User: The target is a DUF3291 domain-containing protein from Actinomycetes: MPPLPWRTKLPASPHQEYLVMASRLPLRSHRTIPRFLGLTMSVARQLEGTSGLVGYRLLAQPMRKTFWTLSAWTDRDALDAFVRTMPHLAVMGKLRTQMGPTRFTTWMAPGSALPIAWDDAMERLRRVPAPEGPASR

The starting minibinder is: SEEEGEEILKMFVEMADAILDAIQKLEKKMKKKGGGSEEEEKELKKLYEMLALVIIQRDAFMAYLQ

A model of the two together, with the target as the first chain:
């Protein structure tokens, strides 16, 4: 499946710095209840309407059940504000447990570097330590 | 609590799995017909957009907790 092209939500100034997030998420593709899909659609609409998101893109590898995302945010305060407005989500302390070998990283990039190339994002994600850190030295 | 945070992260993964399941069902339907209608292609694109947005919400939550 081809990648989802970069979706611009806010114009980027070439010299301004933006917070970029990249992630690699393996999924297991379990059967689901149709009501659960309706809930996921409602949650997804909130992000569409929320300020601070500059743009995003998706690379889907369905045969590997692996999904890569990139997003760019006005700044960390905008991202934090978005999280605080998620419906019925309590703010939690730092979490240790993760589902599957998830990788996640953030960095600052100028607006002229958006959209981030997938090769750049994948290389940065490859350098993130595996979630098995405590068991290995 | 830490248990509530883990439940929220699992919820986002389950939401993403639900969207993936819907994508796979629609793709199977479209292939069975020898290619999808214009309406089905638009729905497929929308499902991929929703998948991206759900994953980004999970990532934002993870970043917020750091």
């Amino acid at each position: 499946m081809p990648p989802l092209p970069w979706r611009t939500k806010l114009p980027a100034s070439p010299h301004q710095e933006y917070l970029v997030m990249a992630s690699r998420l393996p999924l297991r593709s379990h059967r689901t209840i149709p009501r659960f899909l309706g809930l996921t659609m409602s949650v997804a609409r909130q992000l569409e309407g929320t300020s601070g998101l500059v743009g995003y893109r998706l690379l889907a590898q369905p045969m590997r059940k692996t999904f890569w995302t990139l997003s760019a945010w006005t700044d960390r305060d905008a991202l934090d504000a978005f999280v605080r407005t998620m419906p019925h989500l309590a703010v939690m302390g730092k979490l240790r447990t993760q589902m599957g070998p998830t990788r996640f990283t953030t960095w600052m990039a100028p607006g002229s570097a958006l959209p981030i190339a997938w090769d750049d994002a994948m290389e940065r994600l490859r350098r993130v330590p595996a979630p098995e850190g405590p068991a290995s030295r | 609590s830490e248990e509530e945070g883990e439940e929220i992260l699992k919820m986002f993964v389950e939401m993403a799995d639900a969207i993936l399941d819907a994508i796979q069902k629609l793709e199977k339907k479209m292939k069975k017909k020898g290619g999808g209608s214009e309406e089905e292609e638009k729905e497929l694109k929308k499902l991929y957009e929703m998948l991206a947005l759900v994953i980004i919400q999970r990532d934002a939550f993870m970043a917020y907790l750091q």

Where does it sit?

Advisor: Its first helix lies against target L27, F36 and L89. Its second crosses the target's strands around Y56, T69 and F104 and reaches helix residues L47 and F82. Every structure and binding effect here is computed, not measured.

User: I'm tempted to drop G5Q+I56L+R58W+A63I. Would I miss a better binder?

Advisor: No, predicted binding declines, with no reliable pose. In the starting design, binder I56 nestles against target L47, Y56 and S71, R58 hydrogen-bonds to target T102, and A63 fits against target L79 and F104. Reshaping these contacts may spoil the fit, but no single change can be blamed.

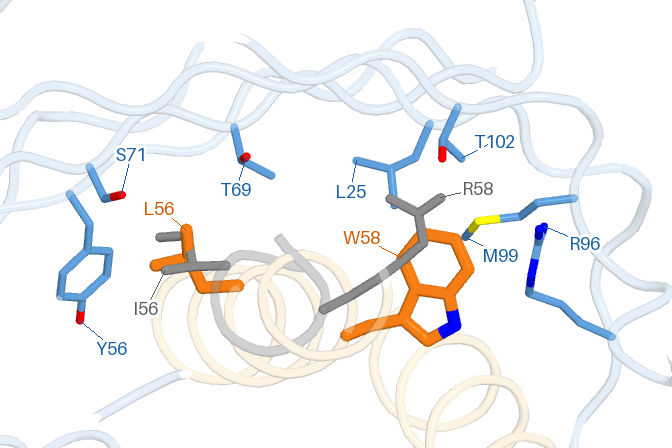
I56L and R58W near target Y56, S71 and T102, with old side chains gray, new ones orange and target residues blue. In every panel, a dashed line is a polar contact in that particular model; only those that persist from model to model count as bonds in the text.

User: After V13L+M15T+V54L, does it bind more or less avidly?

Advisor: Apparently neither; predicted binding looks unchanged. Binder T15 gives up methionine's packing on target F36, T40 and V43, while L54 gains contact with target T40, perhaps compensating. Binder position 13 still only grazes the target. The starting design remains the incumbent, the best so far.

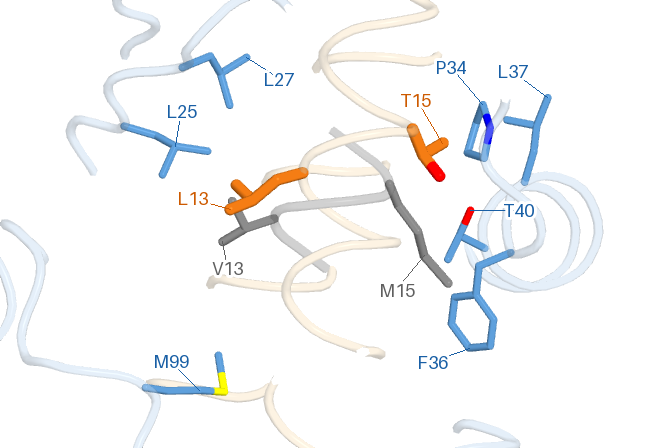
M15T and V13L near target L27, F36 and T40.

User: Tell me whether A60D+Y64W affects binding.

Advisor: It seems to: predicted binding weakens, and the pose is uncertain. Binder A60 faces target L79 and F82, a greasy spot where burying aspartate would probably be costly. Tryptophan might also fit poorly where binder Y64 rests on target D80, V83 and R84.

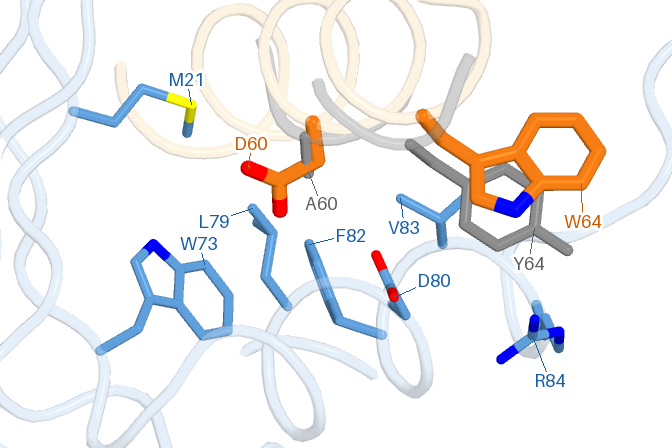
A60D and Y64W near target L79, F82 and V83.

User: Is binding preserved, improved or reduced following L9P+D17E+E27T+I56F?

Advisor: Reduced, by prediction, with no dependable pose. Proline could disrupt the binder's first helix, and phenylalanine could crowd the space binder I56 fills beside target L47 and Y56. Binder D17's hydrogen bond to the target R28 backbone is also at stake.

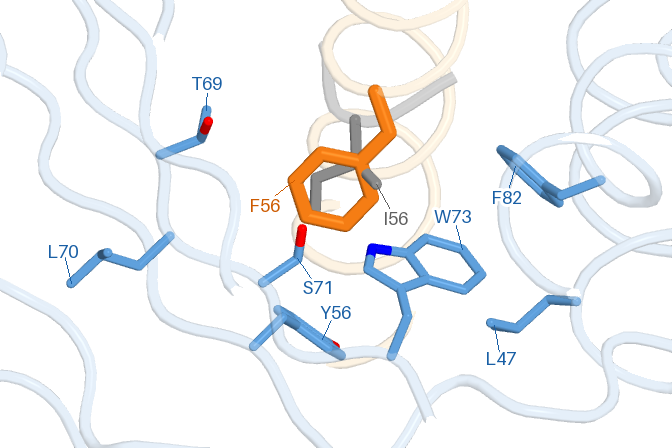
I56F near target L47, Y56 and S71.

User: Would dropping E27S+A52V+I55V cost me a better binder?

Advisor: No, modelled binding declines and the placement is unresolved. Binder A52 lies against target Y56 and L58, where a branched side chain may not fit. Valine at binder 55 could fall short of target L25, F67 and T69. Binder E27 has little contact to lose.

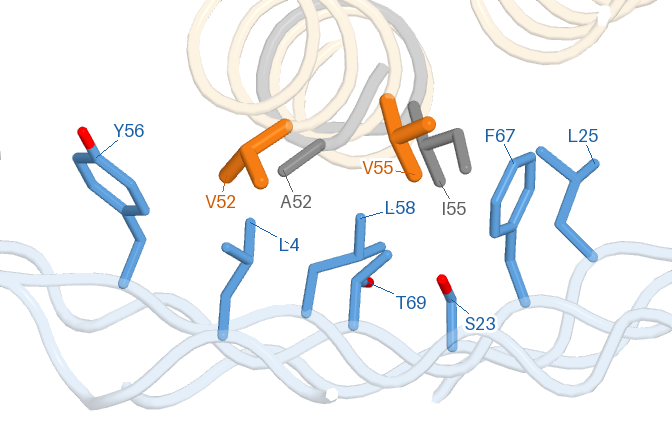
I55V and A52V near target Y56, L58 and F67.

User: Does L9K+L20F+E49L+Q57A bind more or less avidly?

Advisor: More avidly, the predictions suggest, so it becomes the incumbent. Binder F20 keeps leucine's contacts with target L27 and F67 and reaches P62 and K65, plausibly covering that patch better. Binder A57 retains only target F82, but may avoid burying glutamine's polar group. Binder L49 gives up a salt bridge to target R7, and K9 makes no lasting contact. The changes share the credit.

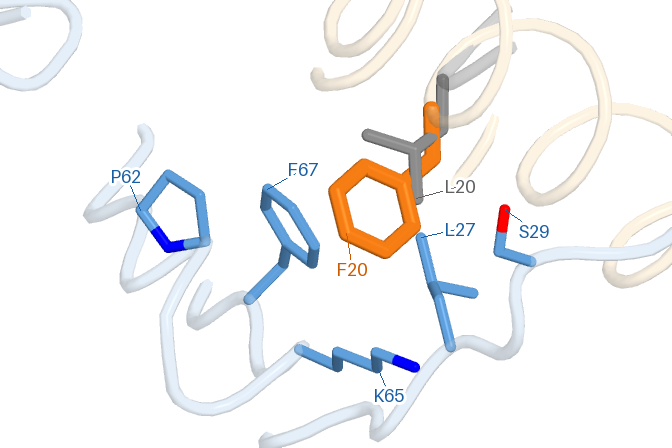
L20F near target L27, P62, K65 and F67.

User: Does L51M+A52F+R58Q+D59Q affect binding?

Advisor: It seems to: predicted binding weakens sharply, leaving no trustworthy pose. Phenylalanine probably overfills binder A52's space against target Y56 and L58. The mutant also replaces binder L51, which touches target F67, and the hydrogen-bonding pair R58 and D59, which engage target T102, S23 and T69.

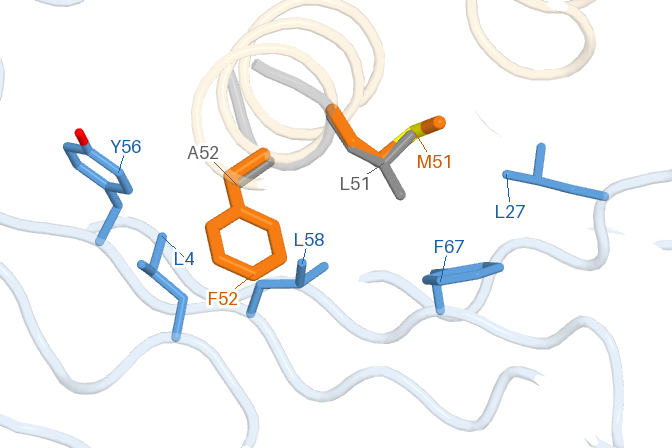
A52F and L51M, overlaid on the incumbent's pose, near target Y56, L58 and F67.

User: Is binding preserved, improved or reduced with E6Q+V13Y+R58Y?

Advisor: Reduced, in the model. Binder position 13 moves from target M99 to L25, L27 and R28, Y58 still hydrogen-bonds to target T102, and Q6 merely brushes target M99. Binder E14 loses target L95, but the contacts don't clearly explain the decline.

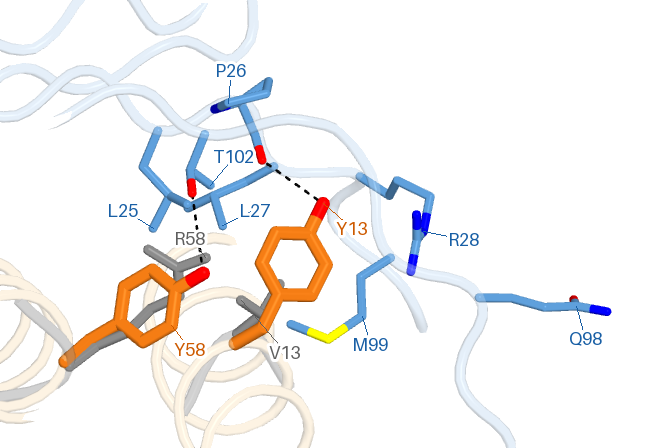
V13Y and R58Y near target L25, L27, R28 and T102.

User: If I drop K10Q+V13A+F20A+A60D, do I miss a better binder?

Advisor: No, predicted binding falls steeply, and no pose is convincing. The alanines remove side chains that rest on target M99 and the L27/F67 patch, and binder K10, which touches target L95 and T97, is replaced. Aspartate again lands at the site facing target L79 and F82. Any of these could contribute.

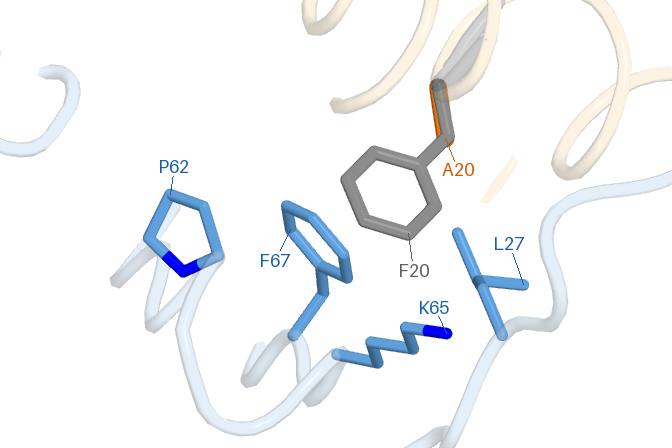
F20A, overlaid on the incumbent's pose, near target L27, P62 and F67.

User: After V13Y+L49E+I55L, is binding more or less avid?

Advisor: Much more avid, by prediction, and this mutant becomes the incumbent. Where valine touches only target M99, binder Y13 spans L25, L27, R28, T97 and M99 and hydrogen-bonds to the backbone of P26 and G100. Binder L55 trades target L25 for F67, while the restored E49 just skims target R7. Tyrosine may tie the two target loops together, but the earlier V13Y mutant lacks those hydrogen bonds and fares worse, so context seems to matter.

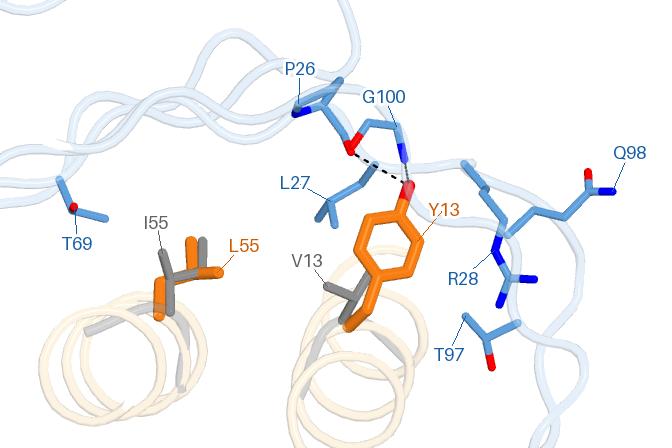
V13Y and I55L near target P26, L27, T69 and G100.

User: Tell me whether D17E+Y48Q+M50L affects binding.

Advisor: It seems to: computed binding weakens greatly. Binder E17 gains a salt bridge to target R28 but loses aspartate's hydrogen bond to the S29 backbone. Binder Q48 gives up tyrosine's packing on target L4 and A60, while L50 adds target M41. Binder E49 also ends up near the like-charged target E48. The losses may outweigh the new contacts.

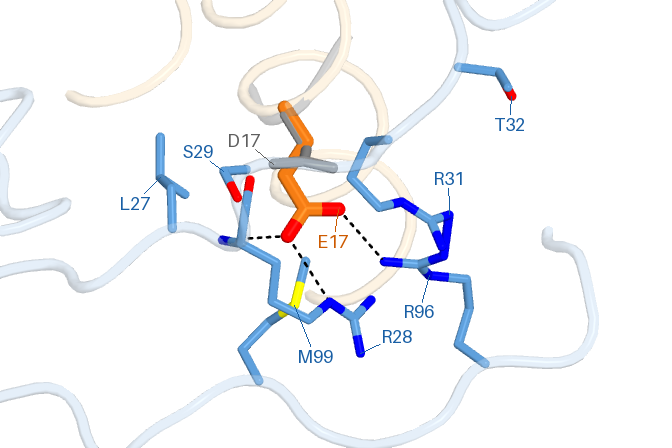
D17E near target L27, R28 and S29.

User: Does E14S+Y48L+A63Y preserve, improve or reduce binding?

Advisor: It greatly reduces predicted binding. Binder S14 finds backbone hydrogen bonds but loses the salt bridge to target R35 and the bond to T97. Binder L48 loses target A60. Binder Y63 adds target M21 and T106, yet E7 lets go of target V91, K94 and L95, suggesting that the binder shifts.

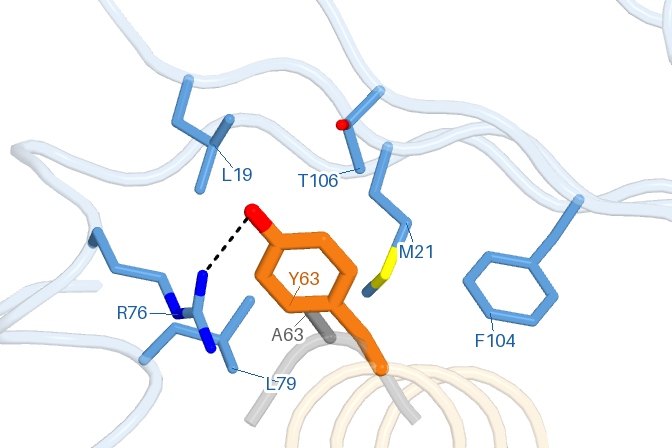
A63Y near target M21, R76, F104 and T106.

User: I'm tempted to drop E3I+L55Y+D59S. Would that mean missing a better binder?

Advisor: No, predicted binding declines heavily. Binder I3 cannot keep the salt bridge to target K94. Binder S59 still hydrogen-bonds to target S23 but loses T69 and F104. Binder Y55 adds target L25 and a bond to the P26 backbone, apparently without compensating.

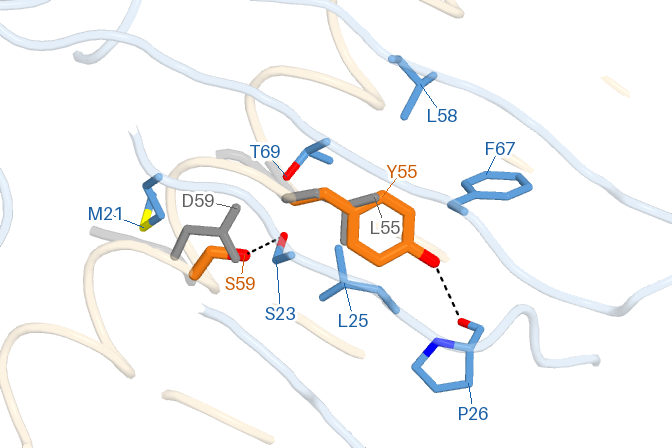
L55Y and D59S near target S23, P26 and T69.

User: After E7Q+L53K, does it bind more or less avidly?

Advisor: More avidly, the model suggests, making this the incumbent. Binder K53 keeps leucine's packing on target A44, L47 and Y56 and adds a salt bridge to E48. Lysine's hydrocarbon stem and charged tip plausibly suit this mixed surface. Binder Q7 keeps its hydrogen bond to the target L95 backbone and trades packing on V91 for L95. Neither change is tested alone.

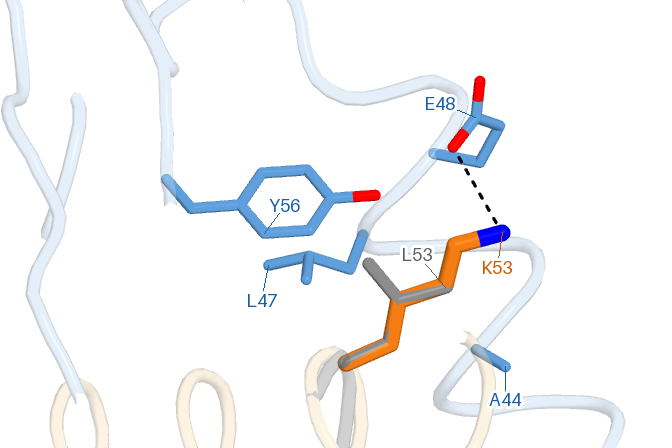
L53K near target A44, L47, E48 and Y56.

User: Does E14W+R58W affect binding?

Advisor: It seems to: predicted binding weakens severely. Binder W14 adds packing on target T32 and I33 but loses the R35 salt bridge and T97 hydrogen bond. Binder W58 touches target T102 without arginine's hydrogen bond. Bulk seems a poor substitute for these polar links.

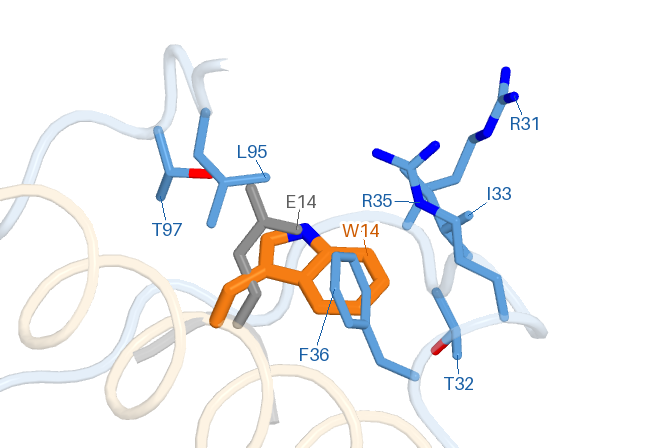
E14W near target R35, F36 and T97.

User: Is binding preserved, improved or reduced following I8L+K53F?

Advisor: Greatly reduced, by prediction. Binder L8 still touches target L89, and F53 keeps lysine's neighbours but loses the salt bridge to target E48. Leucine lacks that bridge too, so the ring's bulk or I8L may add to the cost.

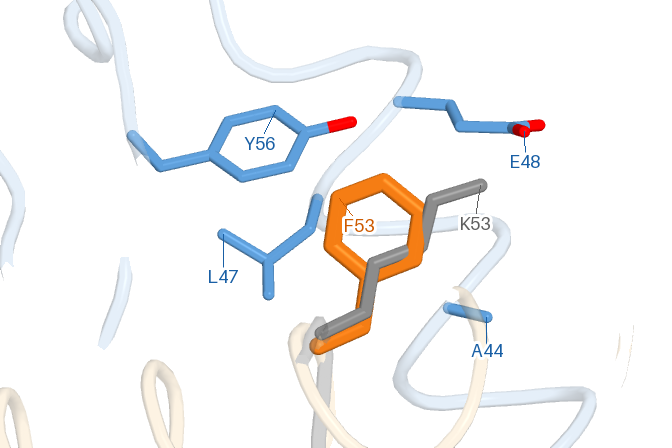
K53F near target L47, E48 and Y56.

User: Which design comes out best overall?

Advisor: The incumbent carrying E7Q+L9K+V13Y+L20F+L53K+I55L+Q57A, which has a confidently modelled interface and is predicted to bind far better than the start: SEEEGEQIKKMFYEMADAIFDAIQKLEKKMKKKGGGSEEEEKELKKLYEMLAKVLIARDAFMAYLQ

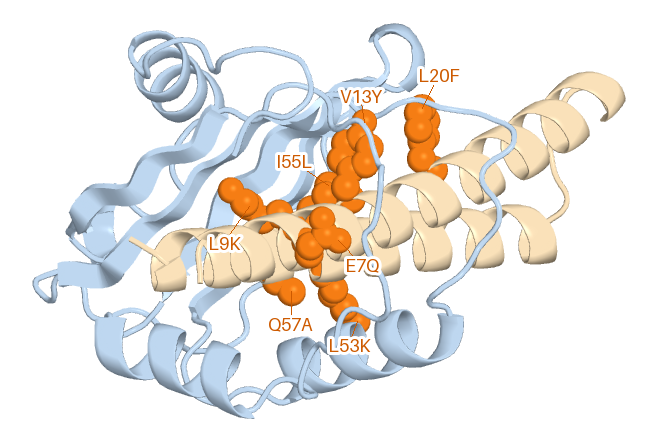
The final complex, with the target pale blue, the binder pale orange and side chains that differ from the start as orange spheres.

User: What does this target want from a binder?

Advisor: The predictions favor a close hydrophobic fit with well-placed polar links, though every mutant combines changes, so each preference is an inference.

On the binder's first helix, they favor Y13 reaching the target P26 and G100 backbone, aromatic F20 on the target L27/F67 patch, and acidic E14 and D17 facing target R35 and R28.

On the second, they favor Y48 against target A60, aliphatic L55 and I56 on the target's strands, and small alanines at 52, 57, 60 and 63. Binder K53 pairs with target E48, R58 bonds to target T102, and D59 to target S23 and T69.

They argue against enlarging binder A52 or A63, putting charge at binder 60, and trading the polar links at binder 14, 53 or 58 for aromatic bulk. Extra contacts alone do not ensure better predicted binding.